# Side-chain replacements in a minibinder against a Mesorhizobium DUF7674 protein

The target was a DUF7674 domain-containing protein from an unclassified Mesorhizobium.

Target sequence: MDRQNNQLAHTLDRLPRWRALAQVMLPAEFSAASINRTERCSIFAFFAEVLSSVRRAHSVEDRDELPKIYALAEWSLWHPNKQLWNAAGVSFYEHAFDHCTDIDNVMAWIAPKTRAAVSGLWDVHLEPAALERVKRASQSVHWSHQRECDVALQTAIAALNAPVAAA

Starting binder sequence: SKKDLPKEEKRKALIKFLKFMARQLYYLGESLKDILKMAEAGEDLDDVLEDLEDFAANFKYLIEVTENFMKDYFLD

Backbone model:
Amino acid sequence: MDRQNNQLAHTLDRLPRWRALAQVMLPAEFSAASINRTERCSIFAFFAEVLSSVRRAHSVEDRDELPKIYALAEWSLWHPNKQLWNAAGVSFYEHAFDHCTDIDNVMAWIAPKTRAAVSGLWDVHLEPAALERVKRASQSVHWSHQRECDVALQTAIAALNAPVAAA
Amino acid sequence: SKKDLPKEEKRKALIKFLKFMARQLYYLGESLKDILKMAEAGEDLDDVLEDLEDFAANFKYLIEVTENFMKDYFLD
Repeated sequence: MDRQNNQLAHTLDRLPRWRALAQVMLPAEFSAASINRTERCSIFAFFAEVLSSVRRAHSVEDRDELPKIYALAEWSLWHPNKQLWNAAGVSFYEHAFDHCTDIDNVMAWIAPKTRAAVSGLWDVHLEPAALERVKRASQSVHWSHQRECDVALQTAIAALNAPVAAA
Repeated sequence: SKKDLPKEEKRKALIKFLKFMARQLYYLGESLKDILKMAEAGEDLDDVLEDLEDFAANFKYLIEVTENFMKDYFLD
């Protein structure tokens, strides 16, 4: 069996590599995290750029970017790789409500199971008044963007799994 | 500059930083154990090496964060 054909078959049987998914879904953020580097950017550096982008995307209600950001963050949080879920937690979800003027709008993008999983980060990070509002939103706000996030992730995965002509 | 903060404020920031770093190093160690298990199980060497390169990038980031914290709060 040809080595390239064997690697392609192996890739189709595995979860996507986070760098490949990041490049397809959020190429600007991945590029920014890699700027002036001769080595691989870390998952933490990548999520720092994603956090900056989510704030910008909310400010202009970017319905193309927001689903990609939140889908990738959730995929990373629930990934079996401990570095991925830890980075998604501490570099993205922990800070999701920093300087946030519309907590309900942000919370509507976060799955209930994810809210439960990261709530301890909010308990430690947020000032008491902000924490009270975030906890109220976590229990009351409907997760209304699930379909958009699912489509964004499925589209990216399909792009990564598309057949590639032999080089 | 954070260097101008009162000493007790710097102490609180240092404690918060050390707790964060201990948690990150614990998870970094867990990921290295997972990579070792992959290698011992005979998984594809290219996959093992890619995970090891990600480990190295994350380790380097944690070094950079530590250096920046010390520079921001304590060192000239």

All structures and binding effects described here were predicted by computation, and none was measured in a laboratory.

## 1. N58L

Replacing N58 with leucine in the binder's second helix lowered predicted affinity, so the starting design remained the baseline. The asparagine had rested against target F44 and hydrogen-bonded to target Q83 and the I43 backbone. Leucine's side chain cannot form such bonds, a plausible cause, although this candidate could not be placed reliably on the target.

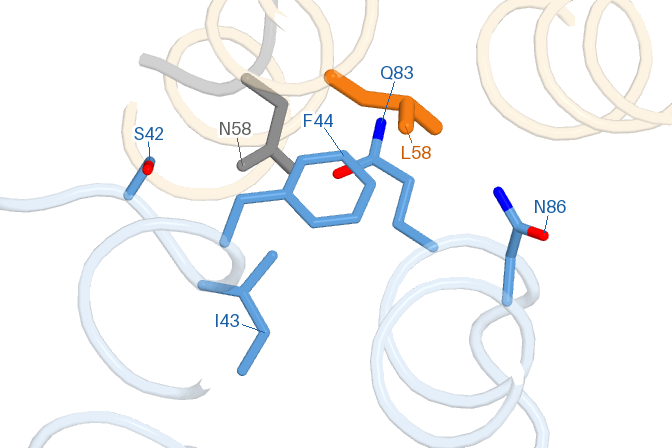
N58L near target I43, F44 and Q83, with the old side chain gray, the new one orange and target residues blue. The close-ups each come from a single predicted structure, whose polar contacts are dashed; the text follows the consensus of the predictions, so the two can differ.

## 2. K60R

K60R, in the second helix, brought a predicted gain and became the baseline. Both lysine and arginine lay against target E39 and formed a salt bridge with it. Arginine's broader charged group may have suited that carboxylate better, but the contacts themselves showed no difference.

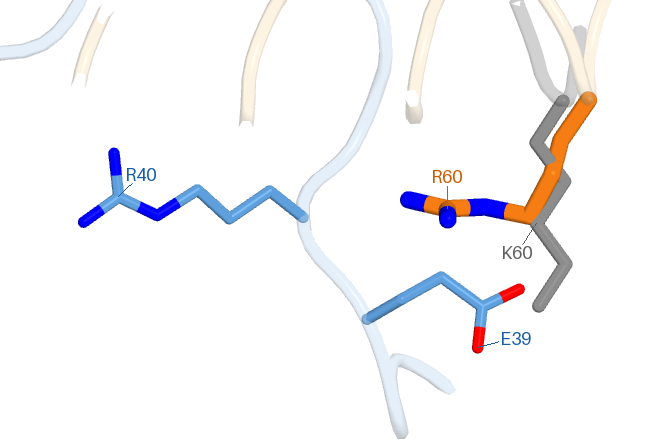
K60R beside target E39 and R40.

## 3. N58D

With N58D, predicted affinity was about unchanged, and asparagine stayed. Aspartate preserved the hydrogen bond to the target's I43 backbone and the contact with F44, adding a bond to Q83 that the current baseline lacked. Its similar size and ability to accept hydrogen bonds probably let it stand in for asparagine.

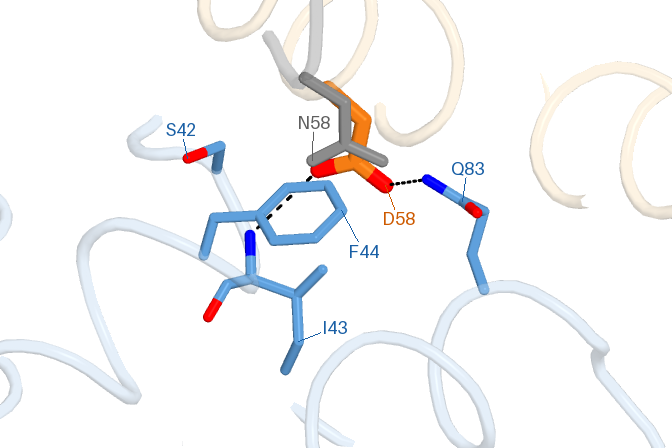
N58D among target S42, I43, F44 and Q83.

## 4. E43G

The E43G candidate, altered in a binder loop, scored about level with the baseline and was not kept. Neither glutamate nor glycine made lasting contact with the target, which likely explained why losing the side chain and its charge mattered so little.

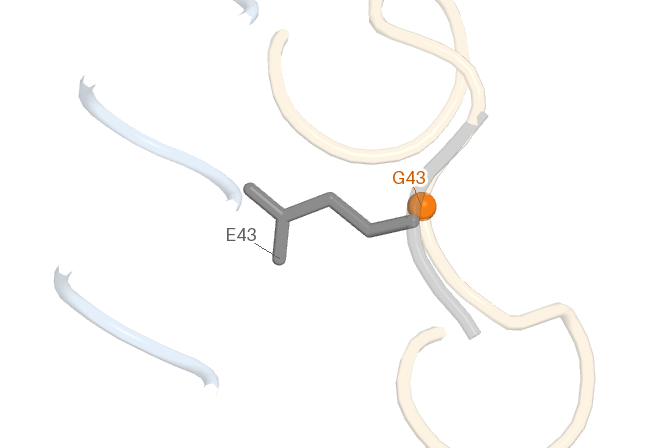
E43G with the old binder overlaid on the new pose and no target residue near enough to draw.

## 5. Y61L

Predicted binding was far weaker with Y61L, in the second helix, and tyrosine was retained. Y61 had packed against target F44, whereas the leucine candidate yielded no dependable bound arrangement. Leucine is hydrophobic too, but may have been a poor substitute for a broad aromatic ring.

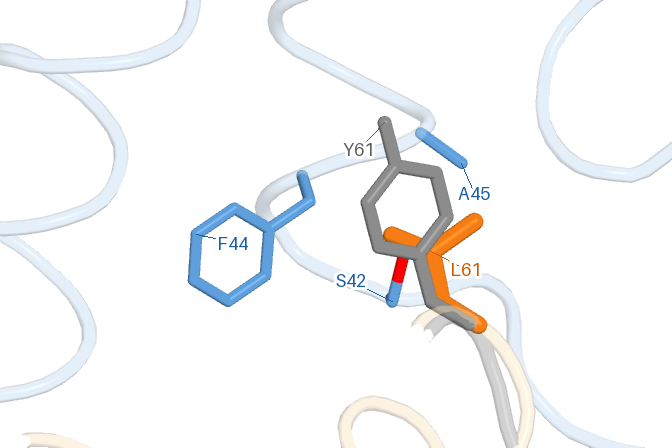
Y61L overlaid on the earlier design's pose, near target S42, F44 and A45.

## 6. D54Q

D54Q, also in the second helix, decreased predicted affinity and was dropped. Aspartate had hydrogen-bonded to target W18 and formed a salt bridge with target R19. Glutamine kept the hydrogen bond and lay against target W18 and Q83, but its neutral amide gave up the salt bridge. Elsewhere, binder F20 lost contact with target V90. The negative charge appeared to be worth more than the added packing.

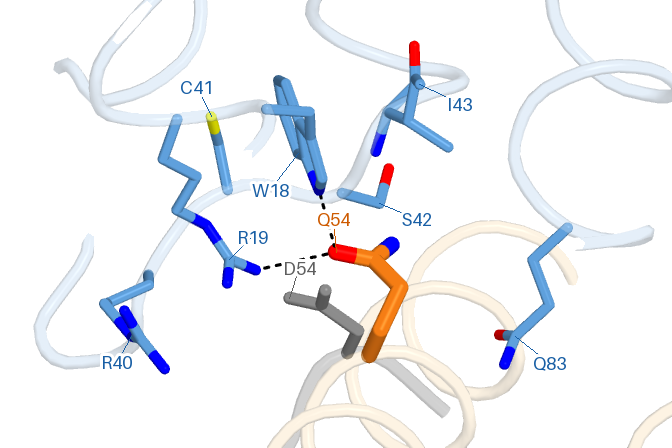
D54Q with surrounding target residues, including W18, R19, R40 and Q83.

## 7. Y27Q

In the first helix, Y27Q made no appreciable difference to predicted binding, and the baseline stood. Tyrosine had touched target W85 and N86, while glutamine reached only N86. New contacts elsewhere, including binder D34 packing against target K82, may have compensated, or the ring may simply have contributed little.

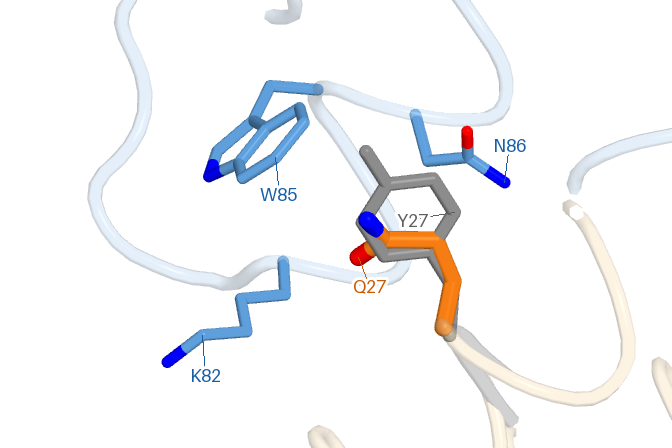
Y27Q next to target K82, W85 and N86.

## 8. N58F

N58F produced a large predicted loss and was set aside. No trustworthy pose emerged, so the new contacts were unknown. Phenylalanine is bulky and cannot reproduce asparagine's hydrogen bond to the target's I43 backbone. Together with the leucine and aspartate candidates, this suggested a preference for a small polar side chain.

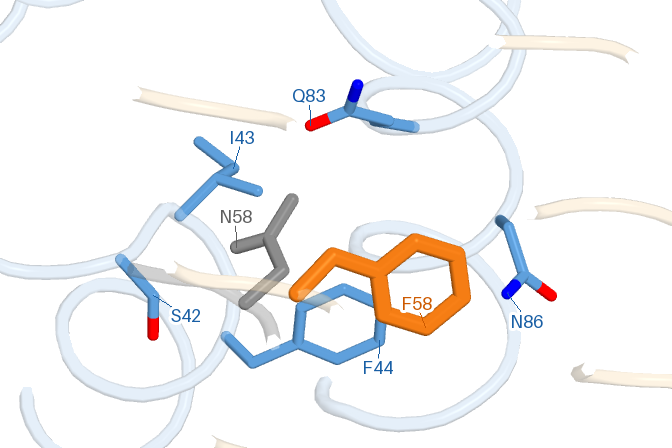
N58F near target I43, F44, Q83 and N86.

## 9. A57S

The second-helix replacement A57S scored below the baseline, so alanine remained. Its methyl group had nestled against R40 and S42 in a target loop, and serine kept only the S42 contact. The added hydroxyl may have been awkward in a close space where it gained no hydrogen bond to the target.

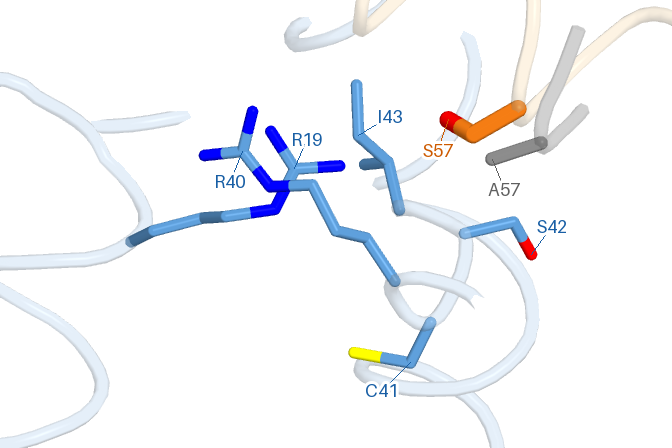
A57S beside target R40, C41 and S42.

## 10. F20W

Predicted affinity held roughly steady with F20W, in the first helix, and the replacement was not adopted. Phenylalanine had leaned on target V90, which tryptophan only grazed, and a salt bridge between binder D47 and target R14 disappeared. The larger ring seemed to offer no useful extra packing.

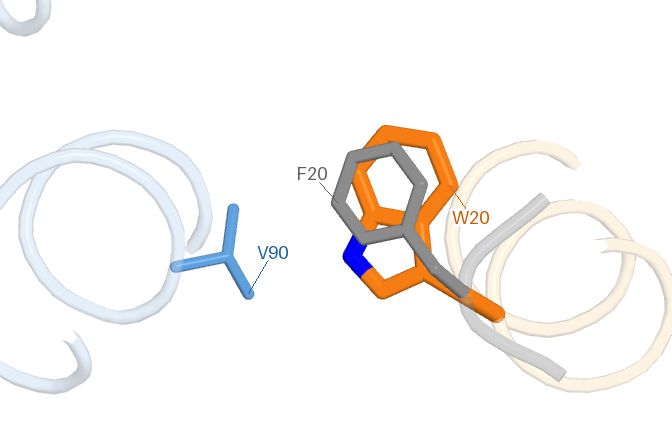
F20W alongside target V90.

## 11. Y27L

Y27L greatly increased predicted affinity and joined K60R in the baseline. Like tyrosine, leucine packed against target W85 and N86, and its backbone also hydrogen-bonded to target Q83. Meanwhile, binder N58 lost its bond to the target's I43 backbone.

A compact hydrophobic side chain may have fitted beside W85 better than either bulky tyrosine or polar glutamine. The backbone bond was unlikely to be the whole explanation, since Y27 had also made it in the starting design.

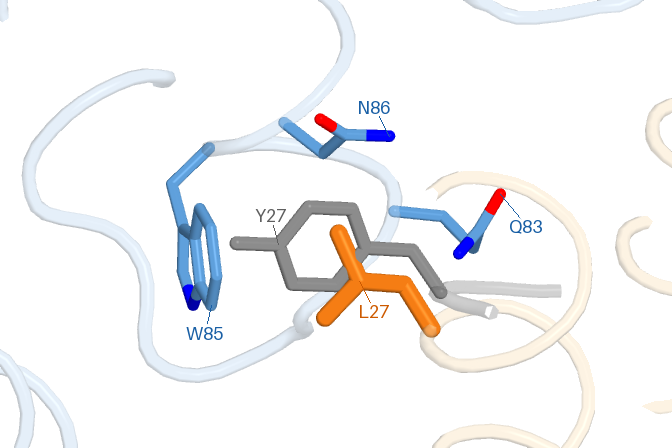
Y27L with target Q83, W85 and N86.

## 12. D34E

Lengthening a first-helix side chain with D34E made predicted binding much weaker, and aspartate was kept. D34 had formed a salt bridge with target K82, but glutamate held no persistent target contact. Because the charge was identical, the extra methylene probably put the carboxylate in a less useful place.

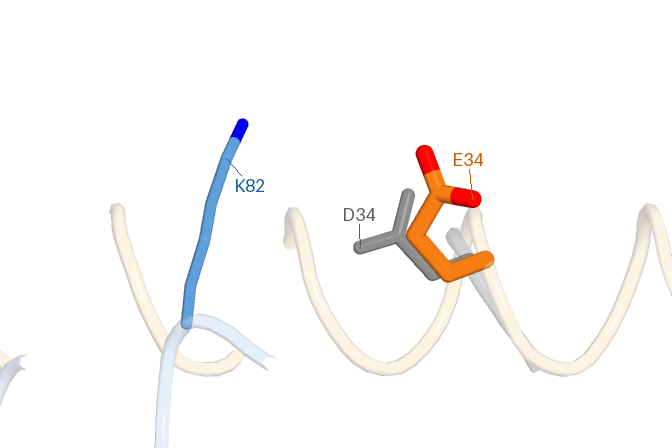
D34E near target K82.

## 13. E30K

The charge reversal E30K, one helical turn from binder D34, scored far below the baseline and was discarded. Both glutamate and lysine lay against target K82, so packing did not explain the difference. The likely cause was electrostatic, with a positive side chain now next to a positive target residue.

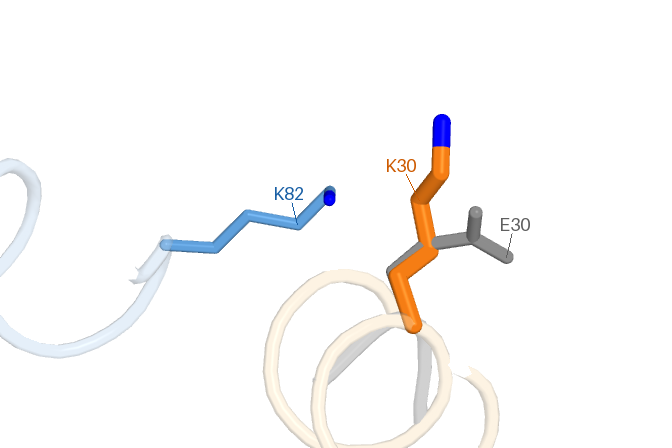
E30K beside target K82.

## 14. A57Q

A large predicted loss followed A57Q, leaving the baseline as it was. Glutamine kept alanine's contact with target S42 but not with R40. Binder E53 also lost its packing against target R40, binder D54 its salt bridge to R40, and binder R60 its packing against target E39. Despite some new contacts elsewhere, the longer side chain appeared to unsettle the fit along this target loop.

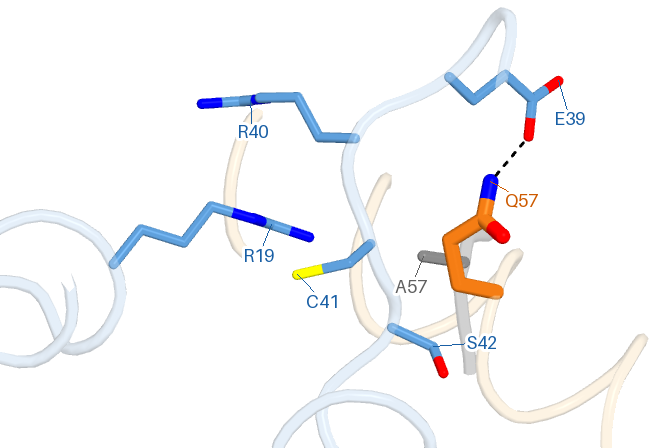
A57Q among target E39, R40 and S42.

## 15. Y61M

Predicted affinity was much lower with Y61M, which was not carried forward. Methionine preserved the contact with target F44 and added one with S42, while binder S31 and N58 gained hydrogen bonds to the target. These contacts did not account for the loss, though the leucine and methionine results together suggested that tyrosine's flat, rigid ring mattered.

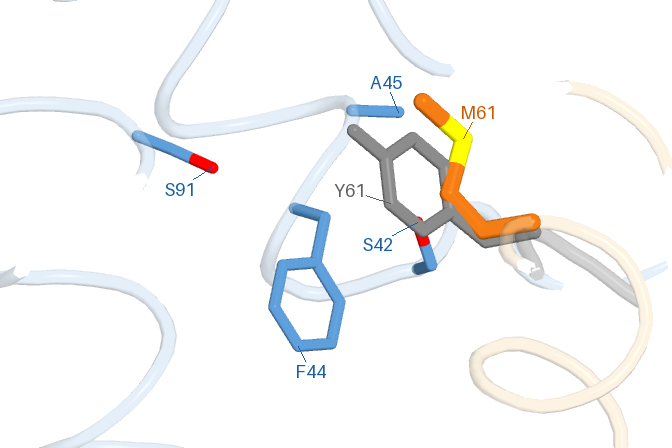
Y61M with target S42, F44, A45 and S91.

## 16. A57T

A57T sharply decreased predicted affinity, and alanine again stayed. Threonine touched target S42 but lost R40. Binder D54 gained packing, yet its salt bridge to target R40 vanished, as did that between binder D51 and target R17. Serine, glutamine and threonine had all scored below alanine, the larger ones by more, which pointed to limited room.

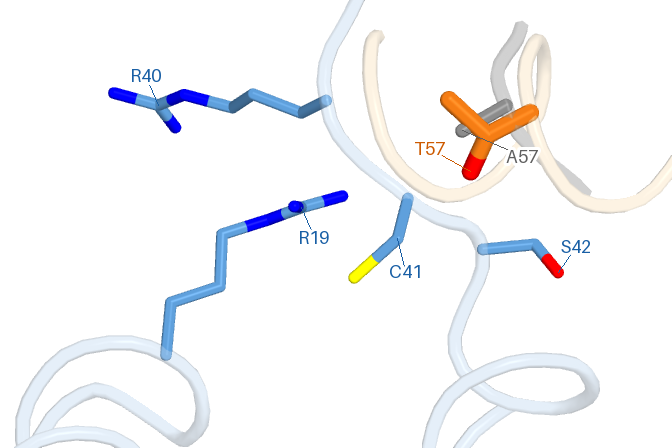
A57T near target R19, R40, C41 and S42.

## 17. L28T

In the first helix, L28T gave far weaker predicted binding and was rejected. Leucine had only brushed target Q83, and threonine made no stable target contact. Neighboring binder L27 lost its backbone bond to Q83, although binder N58 gained hydrogen bonds. The effect may have been indirect, since polar, beta-branched threonine suits a helix less well and could have disturbed the binder's own packing.

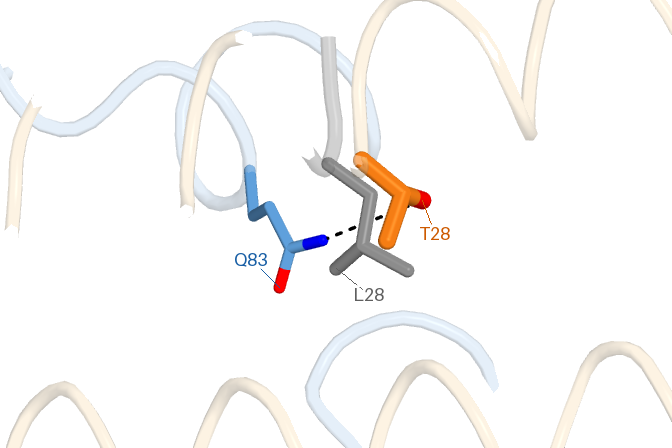
L28T next to target Q83.

## 18. L62H

With L62H in the second helix, predicted affinity was higher, and this candidate became the baseline. Leucine had made no sustained contact with the target, whereas histidine packed against target F44. Its ring plausibly extended the surface that binder N58 and Y61 already presented to that phenylalanine.

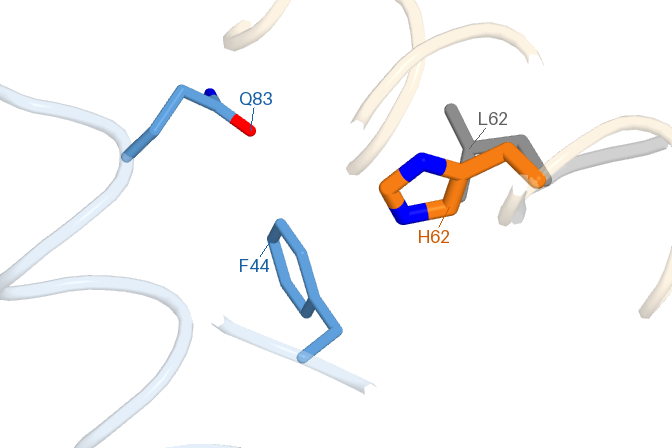
L62H beside target F44 and Q83.

## The best design and what the target favored

The best design combined Y27L, K60R and L62H, and its predicted affinity was far higher than that of the starting binder.

Final binder sequence: SKKDLPKEEKRKALIKFLKFMARQLYLLGESLKDILKMAEAGEDLDDVLEDLEDFAANFRYHIEVTENFMKDYFLD

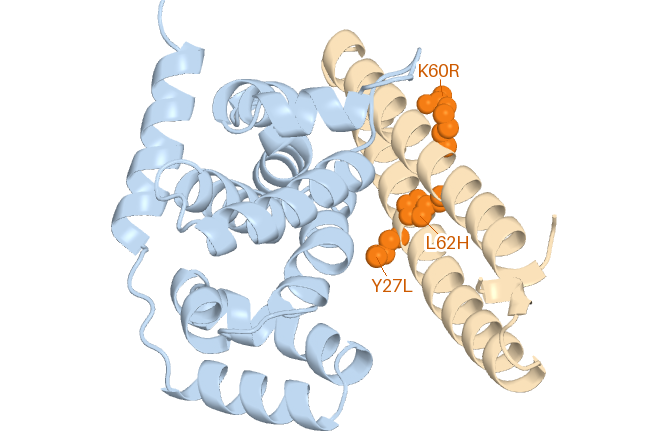
The whole final complex, with the target pale blue, the binder pale orange and side chains that differ from the start shown as orange spheres.

On the binder's first helix, the predictions favored compact, hydrophobic leucine at 27 against target W85 and N86, with another leucine at 28, perhaps as structural support. Near target K82 they favored acidic residues, glutamate at 30 and the shorter aspartate at 34. Binder F20 and Q24 also met target V90 and N86, respectively, though enlarging F20 brought no benefit and Q24 was never varied.

On the second helix, the predictions favored surrounding target F44 with a small polar residue at 58, tyrosine at 61 and histidine at 62. They preferred alanine at 57 against target S42, arginine at 60 beside target E39, and aspartate at 54 for target W18 and R19. Binder D47, E50, D51, E53 and E64 formed further modelled salt bridges to target R17, R40 or R37, but their individual importance went untested.

The predictions disfavored enlarging binder position 57, putting a hydrophobic residue at 58, removing the ring at 61 and placing threonine at 28. They also argued against neutralizing binder D54, reversing the charge of E30 or lengthening D34, so both the sign of a charge and its placement appeared to matter against this target.